User: How can a small helical binder fill a greasy cavity while also satisfying the charged and polar groups around it? My target is a fungal EthD domain-containing protein.

Target sequence: MAAAAASKVSNGKSSVLKIVGLFRRKPGISREAFREYYETKHVKLFEQHVALPGVLRFSRRYLTQIDGMSSPLPTTTGGYDVIMEVWYKDRDLFESLRSKPNPEFTKIAIEDEEQFIDRNSMTMYFSDDVETKSGPWEV

Starting binder sequence: MTVEEALSSPAYMIVHGQIQALAGDKDLLRRAMRVVREAMKKSRGDDILYRFYAAAYRELERLYNE

Backbone model:
Amino acid sequence: MAAAAASKVSNGKSSVLKIVGLFRRKPGISREAFREYYETKHVKLFEQHVALPGVLRFSRRYLTQIDGMSSPLPTTTGGYDVIMEVWYKDRDLFESLRSKPNPEFTKIAIEDEEQFIDRNSMTMYFSDDVETKSGPWEV
Amino acid sequence: MTVEEALSSPAYMIVHGQIQALAGDKDLLRRAMRVVREAMKKSRGDDILYRFYAAAYRELERLYNE
């Protein structure tokens, strides 16, 4: 029931599916080491395939807490170190990932993630981007 | 392995999706196989990367032969 209702929310035409991931670095490594591994080692897993169809964008936004700003949230979970974003050309492509899993492939990917990411911190969302078009954002 | 486990890895999710997007297009599959094979040769000094590209190549080959 809930899954069918969720699928009915789409606009009826294929649209870009945007996924956002929030990750923390593995305990015991610096933010600099985390970024270095991600950009020089981990990205190589996808670098040769990025020009192929299906995935339209893959990006990372590295986060630094603004000095003097405190979170009203409990401190035990800490902050995130990176926002990762991936865009699929449509939802049907994303859903096909569920029908044909590849266990060997998955285990190797997880093994690399364990080198630099706190996998217990990983959370993923669908995102919908809304932008205010009028204002001082023009360049 | 479960779907939940597979979707728990962003790297897997991204690359597997790129590969599945090629299903049914033998020309693109052959080009992707060539690219991944060259990447395998360049990654011989990196065990994780080499094994990842080898698994990607096998998946592309499986799709090509469907």
């Amino acid at each position: 029931m809930a899954a069918a209702a969720a699928s009915k929310v789409s606009n009826g035409k294929s649209s870009v599916l945007k996924i956002v991931g929030l990750f923390r670095r593995k305990p015991g490594i610096s933010r600099e080491a985390f970024r270095e591994y991600y950009e020089t080692k981990h990205v190589k897993l996808f670098e040769q395939h990025v020009a192929l169809p299906g995935v339209l964008r893959f990006s990372r936004r590295y986060l630094t807490q603004i000095d003097g700003m405190s979170s009203p949230l409990p401190t035990t979970t800490g902050g995130y170190d990176v926002i990762m974003e991936v865009w699929y050309k449509d939802r049907d492509l994303f859903e096909s990932l569920r029908s044909k899993p590849n266990p060997e492939f998955t285990k190797i990917a997880i093994e690399d993630e364990e080198q630099f990411i706190d996998r217990n911190s990983m959370t993923m969302y669908f995102s919908d981007d809304v932008e205010t078009k009028s204002g001082p954002w023009e360049v | 392995m479960t779907v939940e486990e597979a979707l728990s890895s962003p790297a897997y999710m991204i690359v597997h999706g790129q590969i599945q997007a090629l299903a049914g297009d033998k020309d693109l599959l052959r080009r992707a196989m060539r690219v991944v094979r060259e990447a395998m040769k360049k990654s011989r000094g990196d065990d994780i990367l080499y094994r990842f590209y080898a698994a990607a190549y096998r998946e592309l080959e499986r799709l090509y032969n469907e």

Advisor: The structures and outcomes here are all computed, so treat them as plausible predictions that no measurement has checked. The binder's second helix lays Pro10, Ala11, Met13 and Ile14 against a hydrophobic surface that includes target Phe23, Phe46 and Met124. Binder Ser8 and Ser9 hydrogen-bond to target Arg119 and Glu113, while Phe52, on the binder's fourth helix, rests against target Leu45 and Phe105. Each step makes substitutions in the parent sequence, meaning the best binder so far.

User: Describe the change in predicted affinity resulting from V3D/A11F/Y12F.

Advisor: Predicted affinity falls, so the parent sequence stays. Binder Phe11 meets target His42 and Glu113, giving up alanine's contact with Phe46. Binder Phe12 keeps tyrosine's packing but lacks the hydroxyl that bonds to the backbone of target Asn102, and Asp3 loses valine's contact with target Arg98. Any of these could contribute.

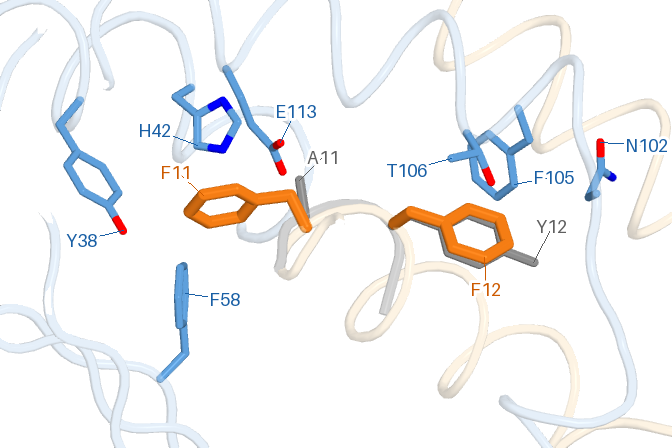
Y12F and A11F near target His42, Asn102 and Glu113, with old side chains gray, new ones orange and target residues blue. Each close-up shows one of several predicted models, with close polar atoms joined by dashes; the discussion ignores those that don't recur across predictions.

User: Is A11W/A21Y something I'd regret ordering, binding-wise?

Advisor: Probably; predicted binding gets much worse, and no reliable bound arrangement emerges. In the parent sequence, Ala11 sits against target Phe46 and Ala21 against target Leu93. Large rings may not fit where these methyl groups do, though neither substitution is tested alone.

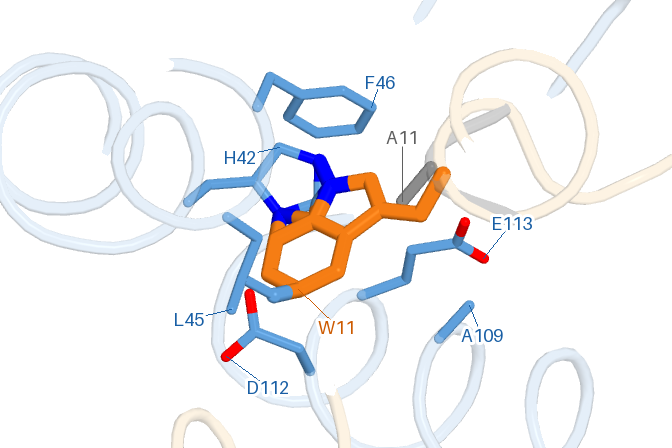
A11W among target His42, Phe46 and Glu113.

User: Would the S9T/Y12K/I48M variant hurt the binder's grip on the target?

Advisor: Yes, it is predicted to weaken binding greatly, leaving the binder's placement uncertain. Binder Lys12 removes a ring that lies against target Phe105, Thr9 might disturb the hydrogen bond to target Glu113, and Met48 reshapes a side chain beside target Asp112. These explanations rest on the old contacts alone.

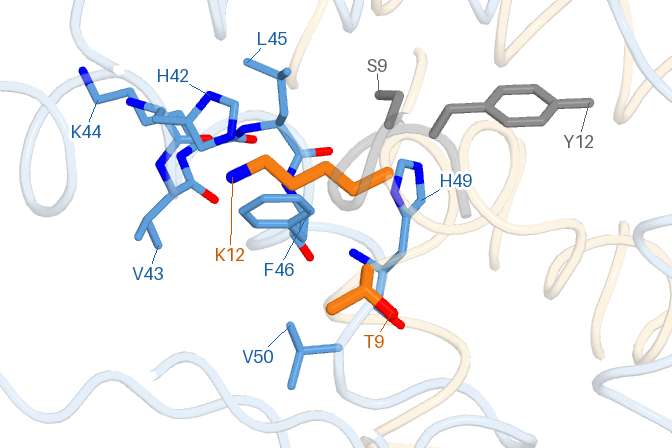
Y12K and S9T, overlaid on the earlier design's pose, with target His42, Phe46 and His49.

User: What happens to predicted affinity with E5I/F52L?

Advisor: Predicted affinity falls sharply, with no dependable complex to inspect. Binder Glu5 only grazes the target, whereas Phe52 spans target Leu45, Phe105, Ile108 and Ala109. The likelier explanation is that leucine, although hydrophobic, cannot cover that patch as a broad ring does.

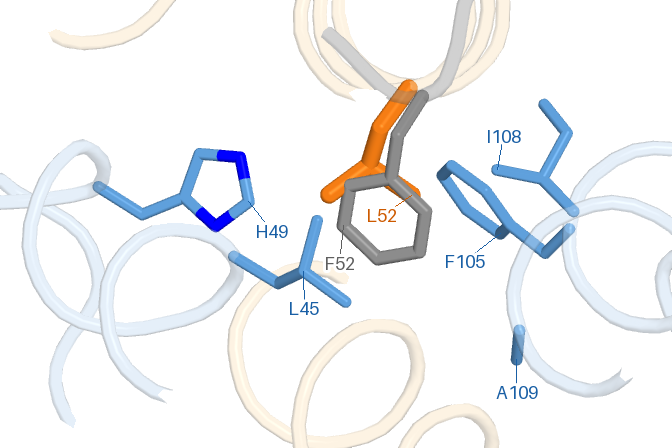
F52L beside target Leu45, Phe105 and Ile108.

User: Would I regret ordering H16F/G17M?

Advisor: No, it improves predicted binding and becomes the parent sequence. Gly17, on the binder's second helix, hardly reaches the target, but Met17 nestles among target Tyr88, Leu93, Phe94 and Leu97. Binder Phe16 stays against target Leu97 while losing histidine's hydrogen bond to the Lys100 backbone. Filling a hydrophobic hollow with a flexible side chain plausibly outweighs that loss, though the credit belongs to the pair.

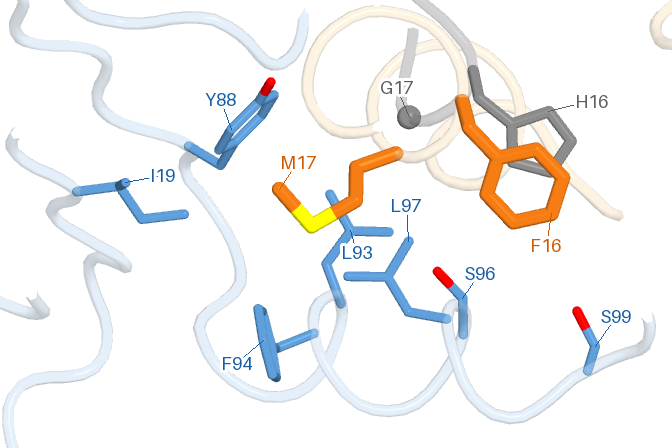
G17M and H16F beside target Tyr88, Leu93, Phe94 and Leu97.

User: Would L7F/A55G loosen the binder's grip?

Advisor: No, the modelled grip improves, and both substitutions carry forward. Binder Phe7 touches target Phe94 as leucine does, now ring against ring, while Gly55 gives up most of alanine's contact with target Phe105. Binder Val3, Ala6 and Tyr12 also pick up target Pro101, so the gain may reflect a small resettling of the interface.

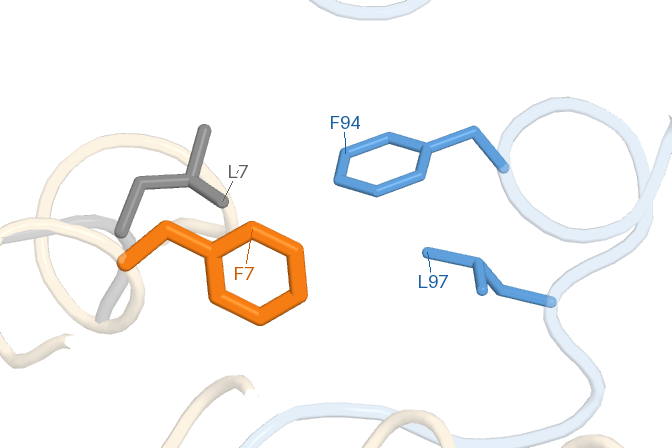
L7F near target Phe94 and Leu97.

User: Describe how V3E/V35A changes predicted affinity.

Advisor: Predicted affinity holds about steady, and the parent sequence is kept. Binder Glu3 lets go of target Pro101, and the shorter Ala35, on the third helix, loses target Leu52 and only brushes Gln48. These contacts may be dispensable, or offset by new ones such as binder Leu22 against target Leu52.

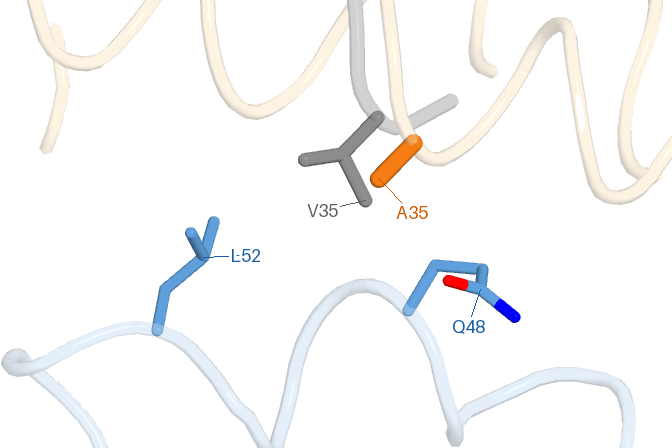
V35A beside target Gln48 and Leu52.

User: Is F7E/A11P an order I'd regret?

Advisor: Probably; computed binding is far worse, and the binder has no trustworthy placement. Glu7 puts a charge where the binder's ring meets target Phe94. Pro11 lacks a backbone NH, so it probably cannot keep alanine's hydrogen bond to target Glu113. Either could be costly.

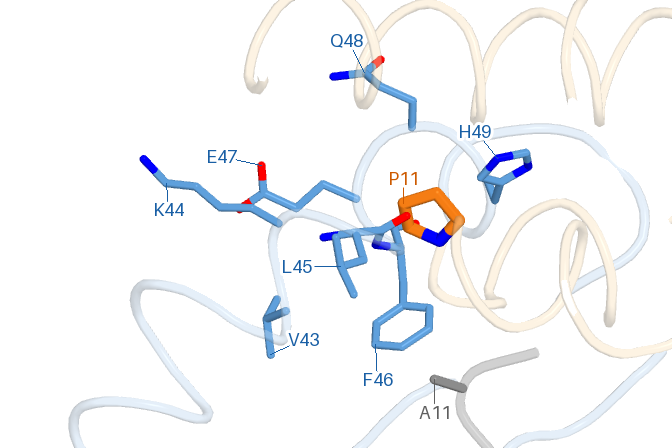
A11P, overlaid on the earlier design's pose, with target Leu45, Phe46 and His49.

User: Would M13F/E59W hurt the binder's hold?

Advisor: Yes, it is expected to weaken binding severely. The local contacts don't explain that well: binder Phe13 keeps target Ile19 and Met124 and adds Phe94, while Trp59 trades a hydrogen bond to target Asn102 for one to Ser99. However, binder Phe7 loses target Phe94, and binder Ala6 and Tyr12 lose target Pro101, suggesting that the added bulk displaces neighbours.

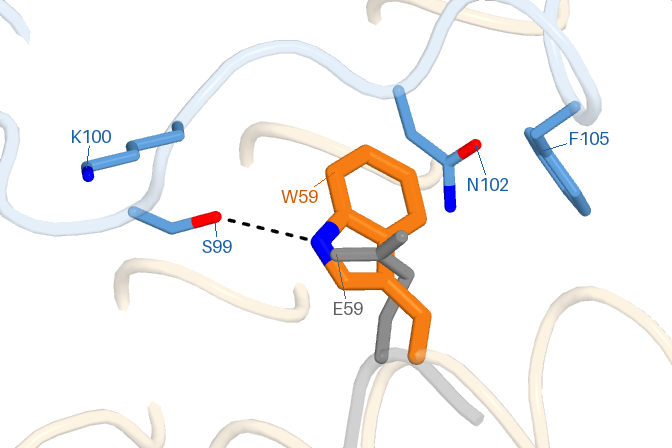
E59W near target Ser99, Asn102 and Phe105.

User: How does predicted affinity respond to P10N/I14M?

Advisor: Predicted affinity drops steeply, and the bound geometry is unresolved. In the parent sequence, Pro10 fits against target Phe23, Met122 and Met124, and Ile14 against target Phe46, Phe58 and Met84. Polar asparagine probably suits that greasy surface poorly, and methionine may miss isoleucine's branched fit.

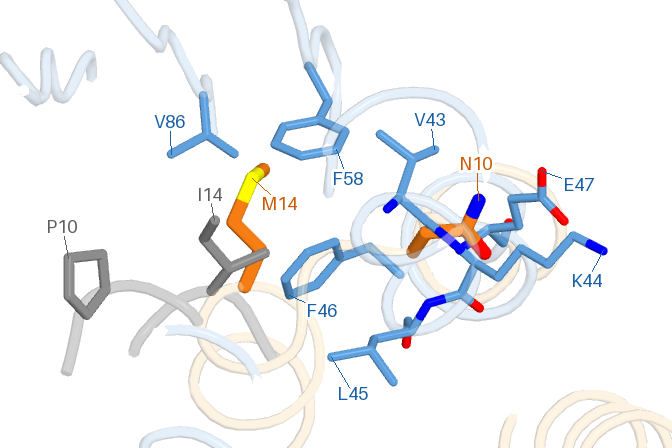
I14M and P10N, overlaid on the earlier design's pose, with target Phe46, Phe58 and Val86.

User: Binding-wise, would I regret E4I/F16A?

Advisor: Probably; predicted binding gets worse. Binder position 4 has no lasting target contact either way, while Ala16 keeps target Leu97 but no longer reaches Lys100. Binder Gln18 also rearranges its hydrogen bonds, losing the one to the backbone of target Pro53. The missing ring seems the likelier cause.

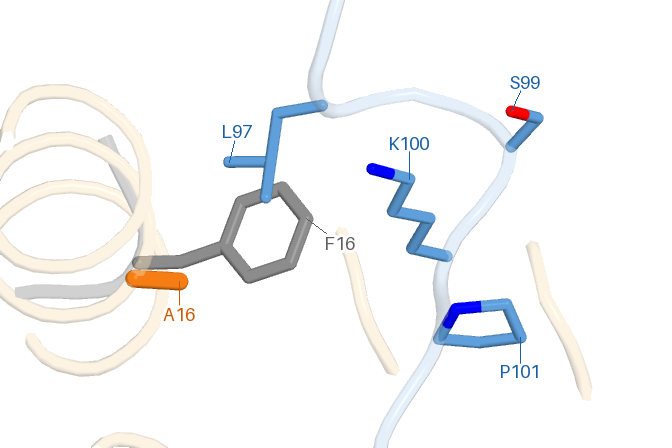
F16A beside target Leu97, Lys100 and Pro101.

User: Would the L22I/I48Y variant weaken the grip?

Advisor: Yes, the predicted grip is much weaker. Binder Leu22 touches target Pro53 and binder Ile48 touches target Asp112, but neither replacement finds a steady partner. Binder Ala11 and Ile14 lose some packing too, so changes of shape at the edges may unseat the central helix.

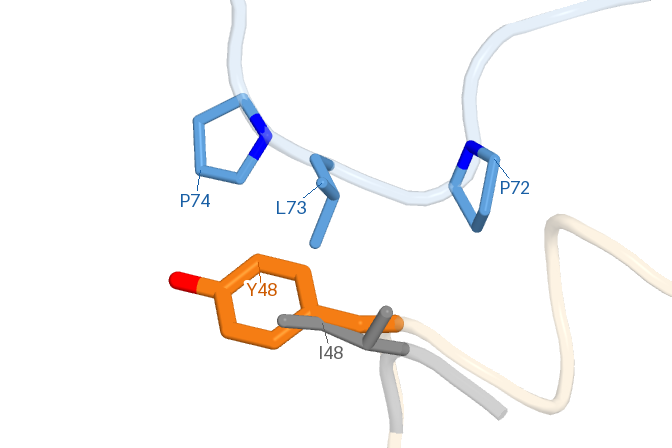
I48Y, with the old binder overlaid on the new pose, and target Pro72, Leu73 and Pro74.

User: Describe the effect of F7Q/A11R on predicted affinity.

Advisor: Predicted affinity falls a long way, with no convincing bound structure. Gln7 removes the binder's aromatic contact with target Phe94, and Arg11 puts a long, charged chain where alanine meets target Phe46, Ala109 and Glu113. A nearby glutamate may be little help if arginine has no room.

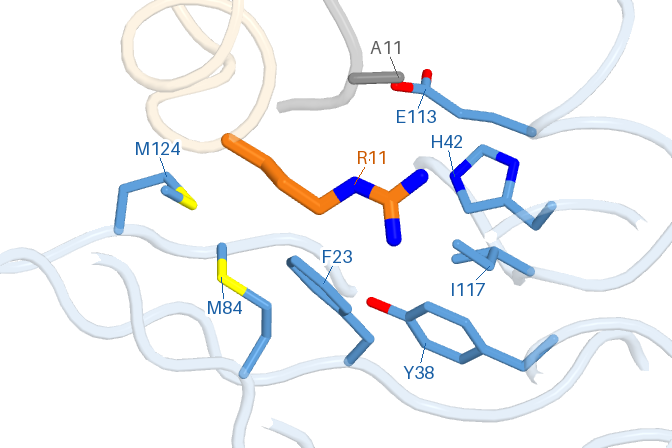
A11R, overlaid on the earlier design's pose, with target Tyr38, His42 and Glu113.

User: Is M17W/L28F something I'd regret ordering?

Advisor: Probably; modelled binding gets much worse. Binder Trp17 keeps target Leu93, Phe94 and Leu97 but loses Tyr88, while Phe28 retains leucine's contact with target Pro53. Binder Phe7, Ile14 and Gln18 also shed contacts. The rigid indole may prop the interface open where methionine can bend to fit.

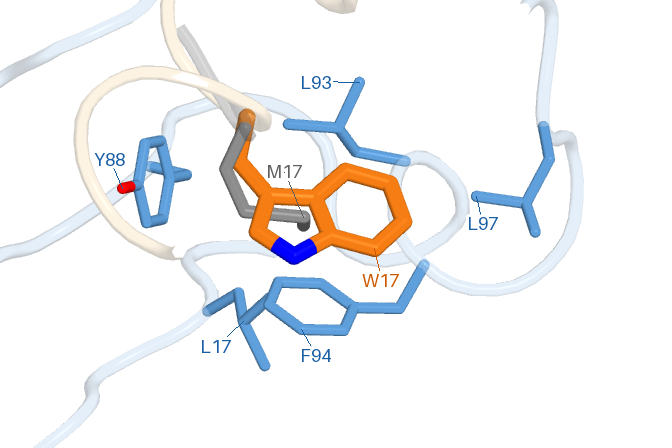
M17W among target Tyr88, Leu93, Phe94 and Leu97.

User: Would T2R/Y12E/L49V hurt the binder's grip?

Advisor: No, predicted binding is about level, and the parent sequence stays. Binder Glu12 still lies against target Pro101, Phe105 and Thr106, and hydrogen-bonds to Thr106 in place of the Asn102 backbone, which may compensate for the lost ring. Binder Val49 keeps target Leu45 but loses Lys44, and binder Arg2 only skims the target.

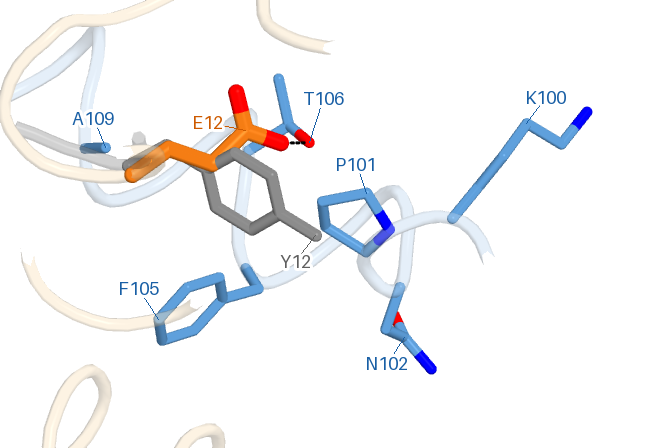
Y12E near target Pro101, Asn102, Phe105 and Thr106.

User: What change in predicted affinity comes from V3E/E4S/V36L?

Advisor: Predicted affinity rises, and this becomes the parent sequence. The contacts offer no clear reason: binder Glu3 loses target Pro101, Ser4 has no stable partner, and Leu36 only grazes target Gln48 and His49. The benefit may be indirect, since binder Tyr12 gains packing with target Asn102, and binder Phe16 with target Pro101.

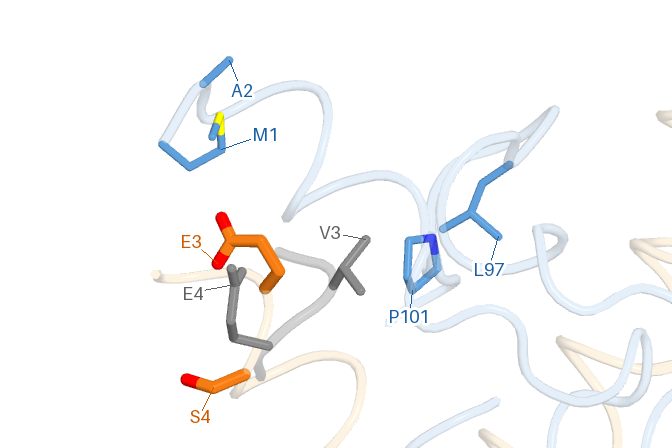
V3E and E4S, shown with target Leu97 and Pro101.

User: Which design comes out best overall?

Advisor: The one carrying H16F/G17M, L7F/A55G and V3E/E4S/V36L, which is predicted to bind far better than the start and has a confidently modelled interface.

Final sequence: MTESEAFSSPAYMIVFMQIQALAGDKDLLRRAMRVLREAMKKSRGDDILYRFYAGAYRELERLYNE

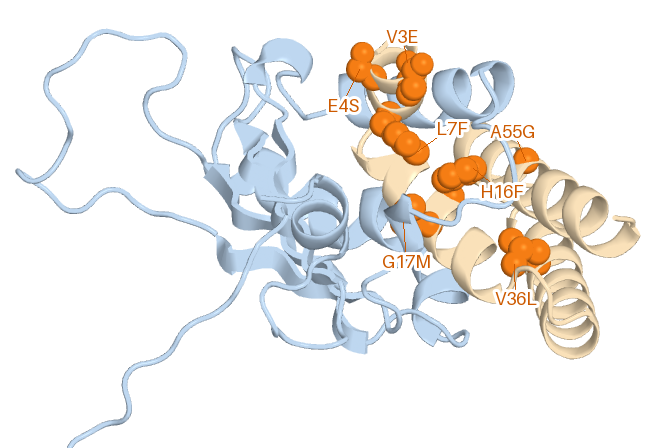
The whole final complex, with the target pale blue, the binder pale orange and side chains that differ from the start as orange spheres.

User: So what does this target want from a binder?

Advisor: The predictions favor a closely fitted, hydrophobic second helix, though every step combines substitutions, so individual preferences are inferences. That means binder Pro10 against target Phe23 and Met124, a small Ala11 whose backbone can bond to target Glu113, and branched Ile14 against target Phe46 and Phe58. Flexible methionines suit binder positions 13 and 17, the latter filling the hollow by target Tyr88 and Leu93.

Around that core, they favor rings on the binder: Phe7 by target Phe94, Phe16 by target Leu97, and Phe52 across target Leu45 and Phe105. Binder position 12 seems to want packing plus a hydrogen bond, which tyrosine or glutamate can supply, while positions 3 and 4 accept polar side chains. The predictions argue against bulk or proline at binder position 11, large rings at 13 and 17, polar residues at 7 and 10, and smaller side chains at 16 and 52.